# A nanobody against a histidine phosphatase family protein

The target was a histidine phosphatase family protein from Planctomycetota, possibly a single domain of it.

Target sequence: MIEVMLIRPGSTTFDEEGRIKGALDIPLSLQGEAQSAALAEELASQQLDCLYVAPCDSAAQSASKISKLNGCRTKVLECLRNVDHGLWQGKLVADVKRCQPKVYRQFQEHPTDVCPPEGETVKEAYERITSAIERIRRKHRGGRIGMLVPQPMNAVVRVALVGGSLGDLWQSELDFGTFEVLKVSADTAAPVSELSSLPS

Starting nanobody: EVQLVESGGGLVQPGGSLRLSCAASGFTISDYDMAWFRQAPGKEREFVAESLDEGFILYGASVVGRFTMSRDDSKNTVYLQMNSLRAEDTAVYYCAALALSSPSQDFDYWGQGTLVTVSS

Modelled complex:
Amino acid sequence: MIEVMLIRPGSTTFDEEGRIKGALDIPLSLQGEAQSAALAEELASQQLDCLYVAPCDSAAQSASKISKLNGCRTKVLECLRNVDHGLWQGKLVADVKRCQPKVYRQFQEHPTDVCPPEGETVKEAYERITSAIERIRRKHRGGRIGMLVPQPMNAVVRVALVGGSLGDLWQSELDFGTFEVLKVSADTAAPVSELSSLPS
Amino acid sequence: EVQLVESGGGLVQPGGSLRLSCAASGFTISDYDMAWFRQAPGKEREFVAESLDEGFILYGASVVGRFTMSRDDSKNTVYLQMNSLRAEDTAVYYCAALALSSPSQDFDYWGQGTLVTVSS
């Protein structure tokens, strides 16, 4: 059994404007800085073997504040990079909903069936982290780690760790600069999920 | 006897590149978590890069995007390609190893280090 603190970085200006960030590398906003500082205070006394971090500025900035107070080592893991939304990146979510309502609803209800032009599917994002998650589970046998990942990749990582459904990827259950504690089996079998159950 | 021997350090100008090597003996690196650390004068040792195998590589935040770690299990050697070097990268660079079977979170074996100086 491994405990994973699944962490969402502080907000960026794109998040505050309701723009699709995807793989674009947008730094923390002023509000995001404050959210990350509060998060770092909350996590200061937690025992973490290490903090795995997505390779984007907002995640790196949030991780830096956490490690300064907690003392944990941070490790950037390239495969945690956000889902590449391709040509959607930079568009307002509200504009996609208004101008392309079928695409908006399809991504909301069946995100695995949607591939943004010049982007990647959520299934592809899931597939690129599966072996890394397996190795991390083995490395941290019985420990506690952090995983700091922006949305929607945060939801994909959650599914890879504990299974279940992605939910509405236009939204997030996890607020900016907050975390969820997951209890993850050390077993080698991937948990059952809508991503692991797709036909081969 | 386990030994790690770093090489490839030297003097380089800002913006330049260097490639470090770490030759391992006394064990097979395929069974080991291999890492690079660095220590600047008066500072604590800093994590640079780590490789559990050829496909699972992690980086410290200060070097990601500029440094690339690789390993060649057939030559029992790990490498660190350092690009876009800055004065802040000046340090002694150490190779480290920990058996994948070990329950420890701390690296057991360390090389003697190789000095990298970034100066104009």

The site joined a helical face (target A132, R135, I136, K139 and H140) to strand residues (Y52, T74, K75 and V76) and loop residues (R73 and L77), mixing positive charges with nonpolar surface. The nanobody met it mainly through CDR2. Both chains are numbered sequentially, without an antibody numbering scheme, and all substitutions were in the nanobody.

Every structure and every gain, loss or retention of binding was computed, not measured. Each mutant was built on and compared with the current lead, initially the starting nanobody.

## E50D + F56V

E50D + F56V, both in CDR2, scored far below the starting design. Nanobody E50 had formed salt bridges with target K75 and K139, while its F56 lay against target L77, A132 and R135. The mutant could not be placed reliably on the target. Shortening the acid may have put the lysines out of reach, and valine offered less nonpolar surface, but the two effects could not be separated.

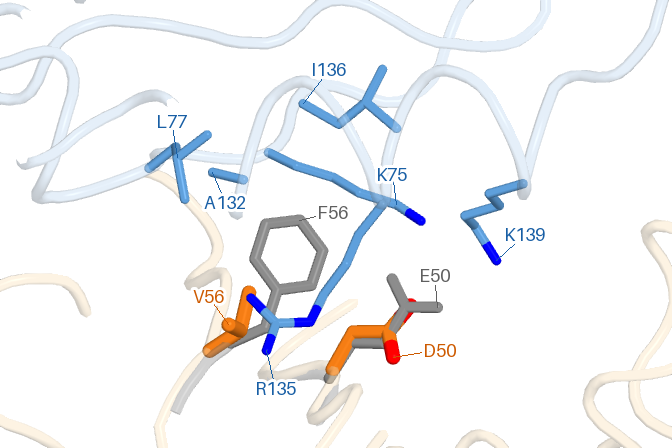
E50D + F56V laid onto the earlier pose near target K75, L77, R135 and K139, with old side chains gray, new ones orange and target residues blue. In every panel, a dashed line is a polar contact in that particular model; some don't hold up in repeat predictions, and the text doesn't count them.

## L52E

L52E was predicted to bind far worse. The CDR2 leucine had only grazed target K139, yet glutamate left no dependable model of the complex. That faint contact did not explain the loss, though a new charge beside the nanobody's acidic E50, D53 and E54 may have unsettled the loop.

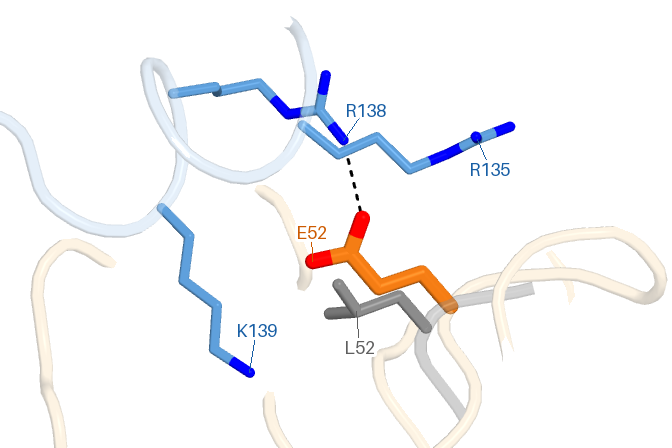
L52E near target R135, R138 and K139.

## Q105N

Q105N came out behind in the prediction. The CDR3 glutamine had hydrogen-bonded to the backbone of target K139, whereas asparagine merely brushed target D49, R73, K139 and H140. The same amide on a shorter arm apparently could not reach its partner, and added packing between nanobody D53 and target R135 did not compensate.

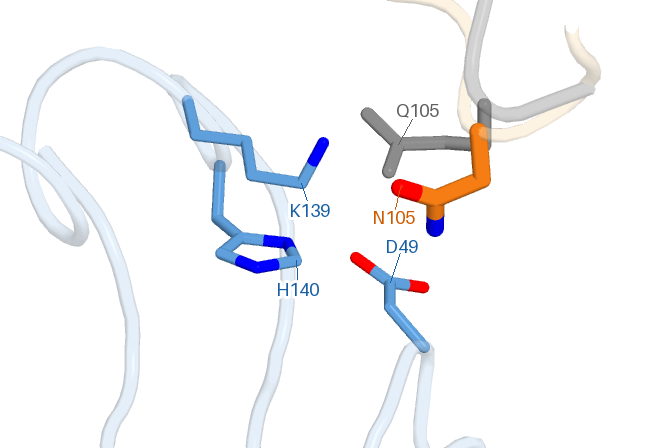
Q105N near target D49, K139 and H140.

## L52V + P103N

L52V + P103N scored below the current lead. Valine in CDR2 rested against target R135, where leucine had skimmed target K139. CDR3 position 103 made no lasting contact before or after. Either the branched valine or the loss of a stiffening proline could have been responsible.

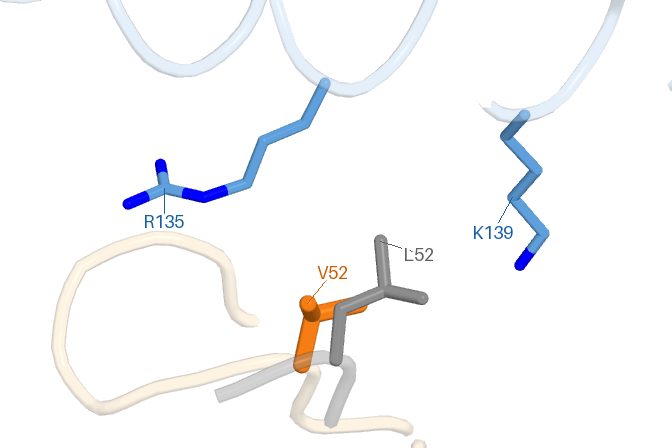
L52V beside target R135 and K139.

## L100F

L100F was predicted to diminish binding sharply. The CDR3 leucine had no persistent contact with the target, and with phenylalanine the complex could not be modelled with confidence. The contacts offered no explanation, although a rigid ring might have disturbed the loop's shape.

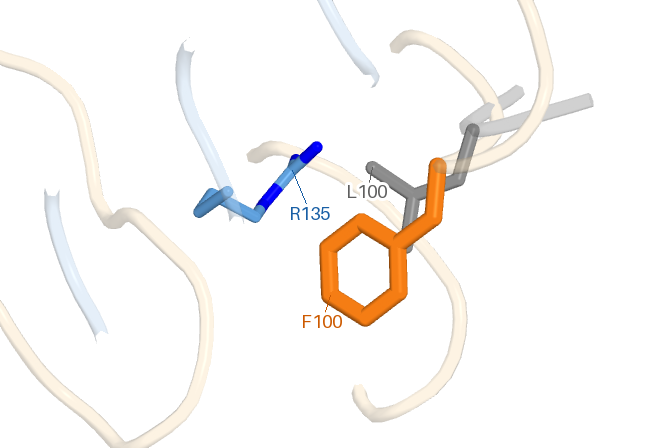
L100F near target R135.

## D53R

D53R scored level with the current lead and was not kept. This CDR2 substitution replaced a salt bridge to target R135 with two positive charges close together. However, nanobody D33 in CDR1 and E54 in CDR2 both gained salt bridges to that arginine, and E54 also lay against it. Neighboring acids thus seemed able to cover for the lost aspartate.

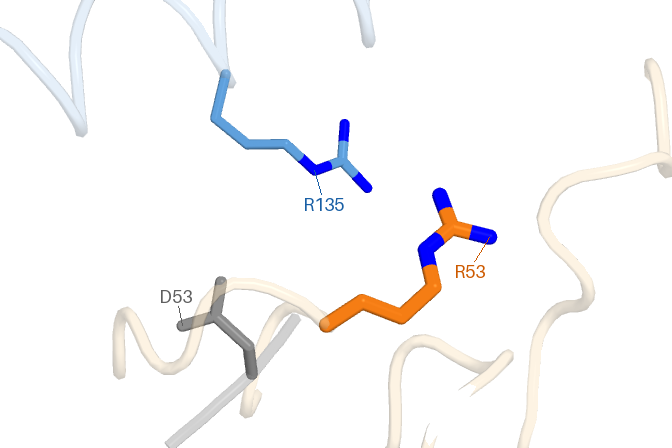
D53R beside target R135.

## L100R

L100R was predicted to bind better and became the current lead. Where leucine had made no regular contact, the CDR3 arginine came close to target R135, normally an unfavorable pairing. Nanobody D33 gained a salt bridge to R135, while nanobody F56 lost its contact with it. The benefit may have been indirect, with a flexible, charged side chain suiting the loop better than leucine or phenylalanine, but the contacts did not establish this.

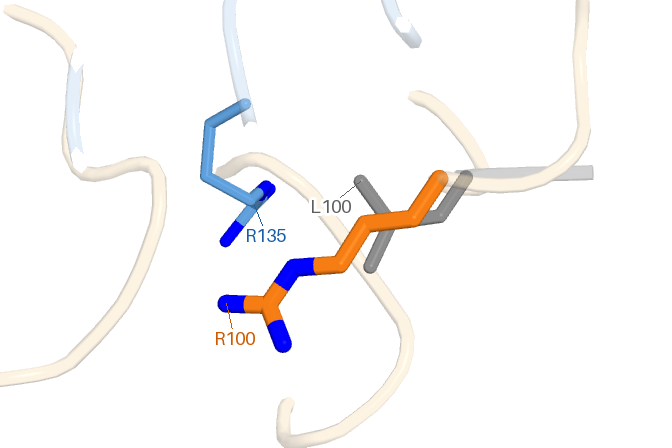
L100R near target R135.

## Q105N

Q105N, now alongside R100, again scored below the current lead. The hydrogen bond to the target K139 backbone gave way to the same glancing contacts as before. Seeing this in two backgrounds strengthened the inference that glutamine's length mattered.

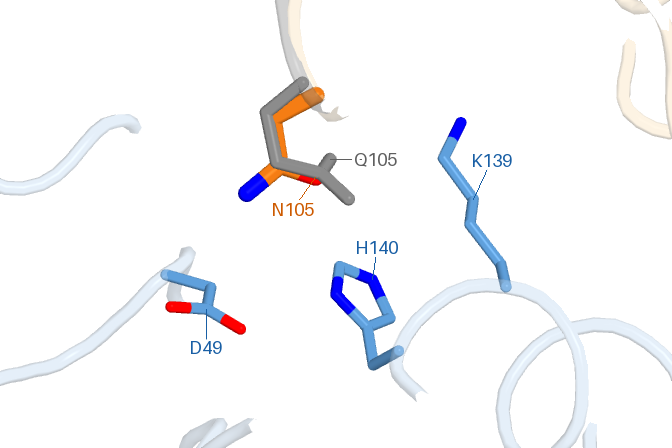
Q105N with target D49, K139 and H140.

## G55D

G55D came out ahead in the prediction and was carried forward with L100R. Neither glycine nor aspartate at this CDR2 position touched the target consistently, and the bridge between nanobody D33 and target R135 disappeared, so no direct contact explained the gain. Aspartate may have steadied the loop or added long-range attraction to the positively charged site.

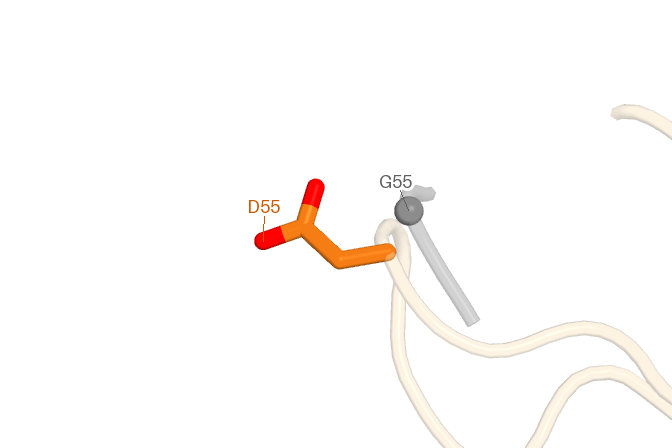
G55D, with no target residue close enough to be drawn.

## L52Q + F56M

L52Q + F56M left predicted binding about unchanged and was set aside. In the current lead, nanobody L52 lay against target R135 and K139, and glutamine kept only the R135 contact. Nanobody F56 had shifted toward target S131 and A132, whereas methionine spread over target L77, A132, R135 and I136. Framework F47 also gained contact with target R73. Flexible methionine appeared compatible with this largely nonpolar patch, though one substitution could have offset the other.

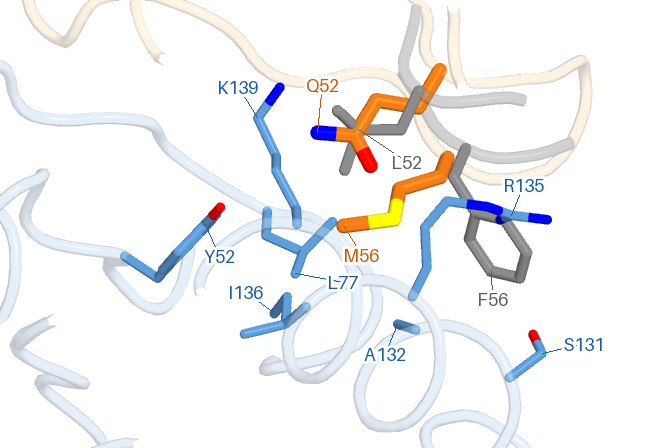
L52Q + F56M among target Y52, L77, A132, R135, I136 and K139.

## E50R

E50R scored far below the current lead. It put a positive charge where CDR2 glutamate had bridged target K75 and K139, and no trustworthy arrangement of the complex emerged. Attraction to the lysines had presumably turned into repulsion.

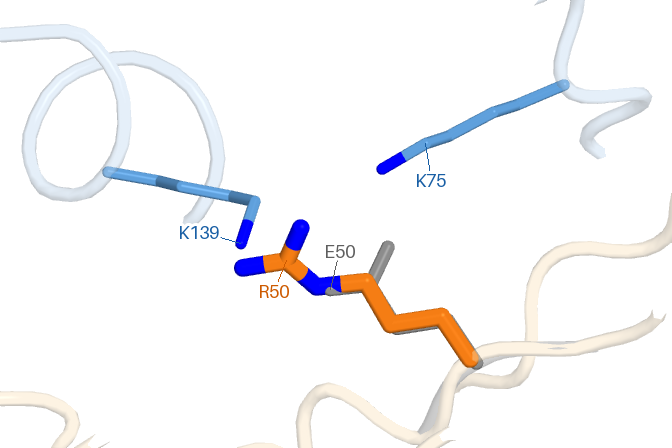
E50R laid onto the earlier pose beside target K75 and K139.

## L52I

L52I was predicted to bind worse. Isoleucine stayed against target R135 but lost leucine's contact with target K139, while nanobody F47 gained contact with target R73. Because the two side chains are isomers, shape was the likely cause: isoleucine branches next to the backbone, as did valine in the earlier double mutant.

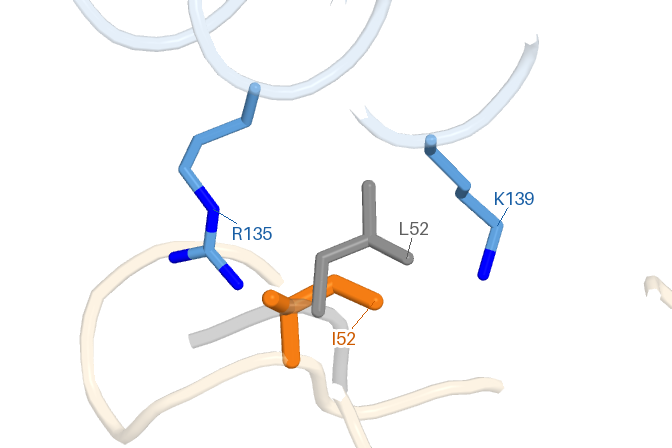
L52I beside target R135 and K139.

## D53E

D53E came out even in the prediction and was not adopted. The longer acid preserved both the packing and the salt bridge with target R135. Nanobody F56 regained contact with R135, while nanobody Q105 lost its hydrogen bond to target K139. These changes may have balanced, and position 53 again looked tolerant.

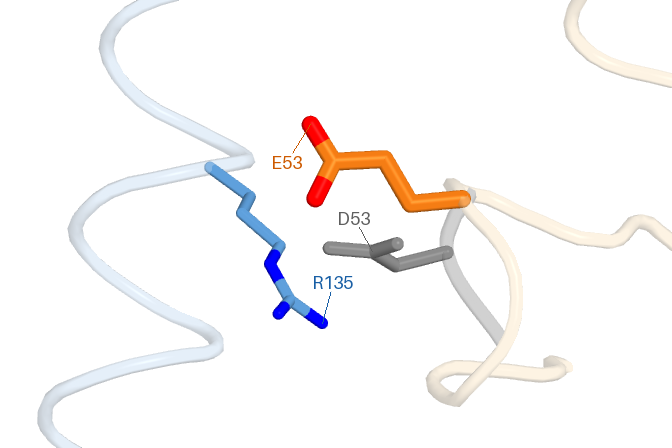
D53E beside target R135.

## L52W

L52W was predicted to boost binding and joined G55D and L100R in the current lead. Leucine had touched target R135 and K139, whereas tryptophan extended across target Y52, A132, R135 and I136. Nanobody F47 gained contact with target R73, and nanobody D53 lost its packing against R135. The broad ring probably helped by covering nonpolar surface between the helix and strand.

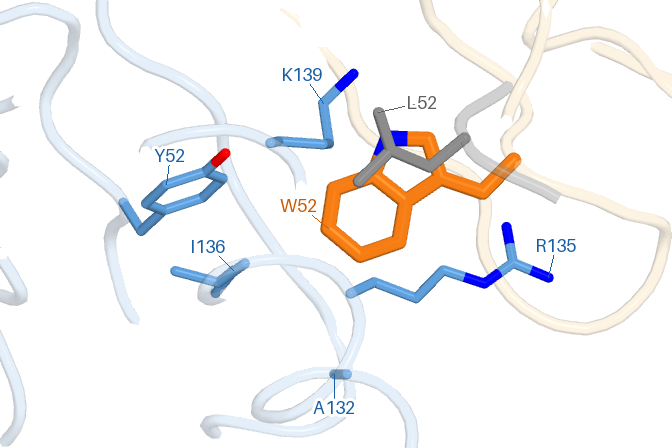
L52W among target Y52, A132, R135, I136 and K139.

## E50R

E50R, this time alongside W52, was again predicted to bind far worse. With the salt bridges to target K75 and K139 removed, the nanobody's placement became uncertain. The tryptophan's extra packing evidently could not offset the charge reversal.

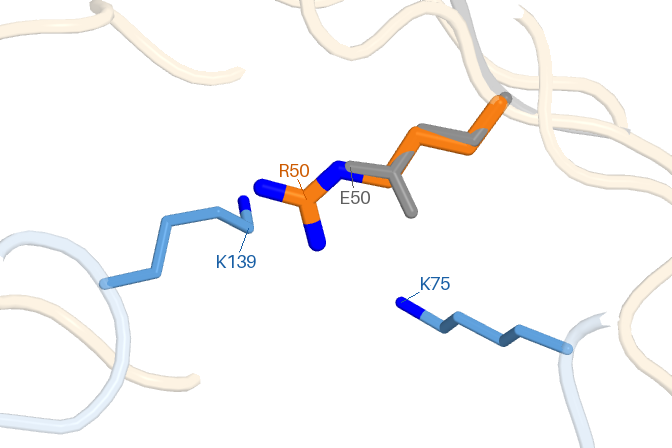
E50R laid onto the earlier pose near target K75 and K139.

## E50Y

E50Y came out far behind in the prediction. Neutral tyrosine could not reproduce glutamate's salt bridges to target K75 and K139, and it too gave no reliable complex. Repulsion was therefore probably not the whole story at this position: the lysines seemed to need an acid, and bulk may have added a penalty.

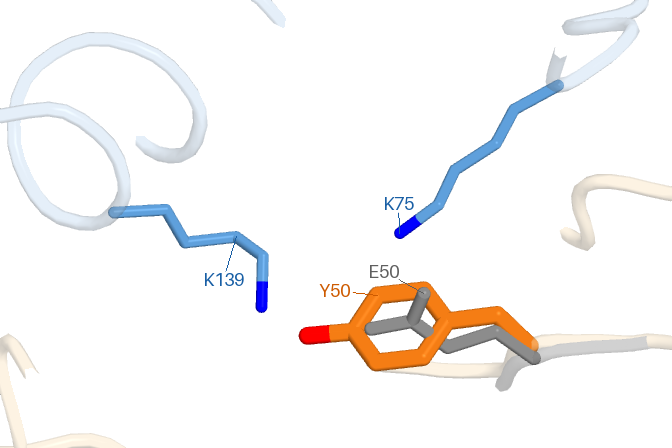
E50Y laid onto the earlier pose between target K75 and K139.

## W52L + L58A

W52L + L58A scored above the current lead and replaced it. The restored leucine gave up tryptophan's broad packing, but touched target K139 and made a backbone hydrogen bond to target R135. Further along CDR2, L58 had lain against target Y52, K75 and L77, while alanine kept only L77.

This mutant differed from the earlier G55D + L100R lead by L58A alone, which pointed to a benefit from alanine when position 52 was leucine. The smaller side chain may have let CDR2 settle more closely. Alanine was not tested with tryptophan.

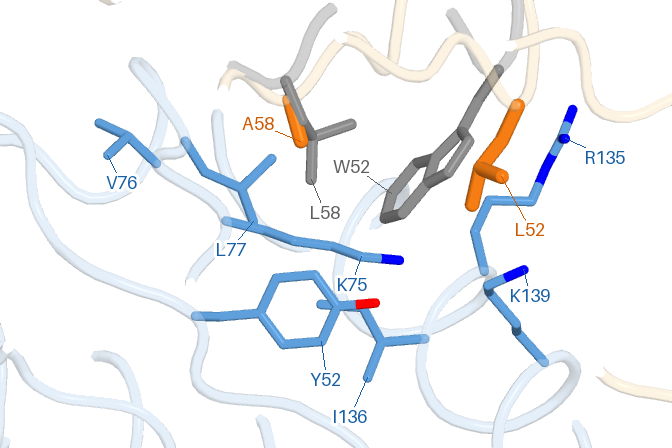
W52L + L58A among target Y52, K75, L77, R135 and K139.

## Y59F

Y59F scored about the same as the current lead and was not retained. This CDR2 residue hydrogen-bonded to target V76 backbone to backbone, and phenylalanine preserved that bond. The tyrosine hydroxyl appeared to contribute little.

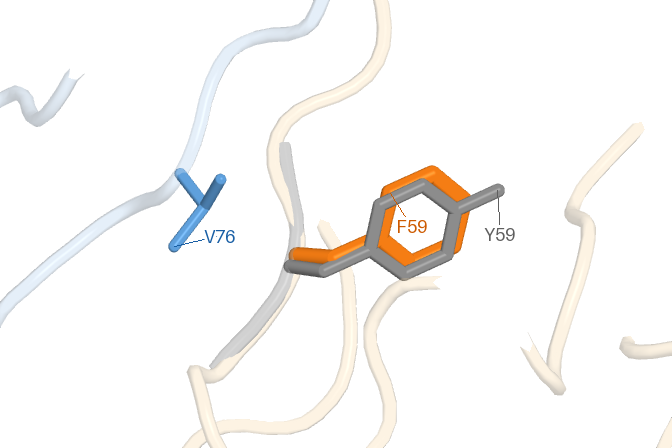
Y59F beside target V76.

## The final design

The best design carried G55D + L58A + L100R, with position 52 back to leucine. It scored far above the starting nanobody, and its interface was predicted with confidence.

Final nanobody: EVQLVESGGGLVQPGGSLRLSCAASGFTISDYDMAWFRQAPGKEREFVAESLDEDFIAYGASVVGRFTMSRDDSKNTVYLQMNSLRAEDTAVYYCAALARSSPSQDFDYWGQGTLVTVSS

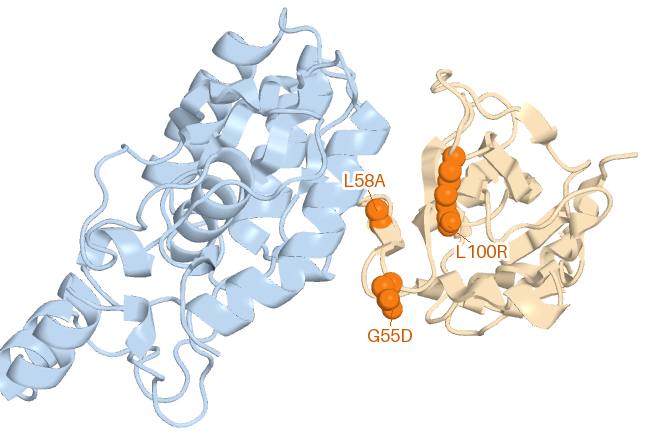
The final complex, with the target pale blue, the nanobody pale orange and side chains that differ from the start as orange spheres.

## What the target wanted from a binder

The predictions favored acids facing the target's lysines, above all nanobody E50 between target K75 and K139, with nanobody D33 also pairing with K139. Nanobody position 53 met target R135 but tolerated either acid or even arginine. Position 105 favored glutamine, long enough to reach the target K139 backbone, while position 59 held target V76 through its main chain with either aromatic residue tried.

Around these polar contacts, nanobody F56 covered target L77, A132 and I136, and framework F37, F47 and V64 lay along target R73, K75 and V76. The predictions favored tryptophan at nanobody position 52 alongside L58, and favored leucine at 52 with a small alanine at 58 still more. Aspartate at 55 and arginine at 100 were also preferred, without a clear reason in the contacts.

In the nanobody, the predictions argued against arginine or tyrosine at 50, glutamate or isoleucine at 52, phenylalanine at 100 and asparagine at 105, as well as the pairs E50D + F56V and L52V + P103N.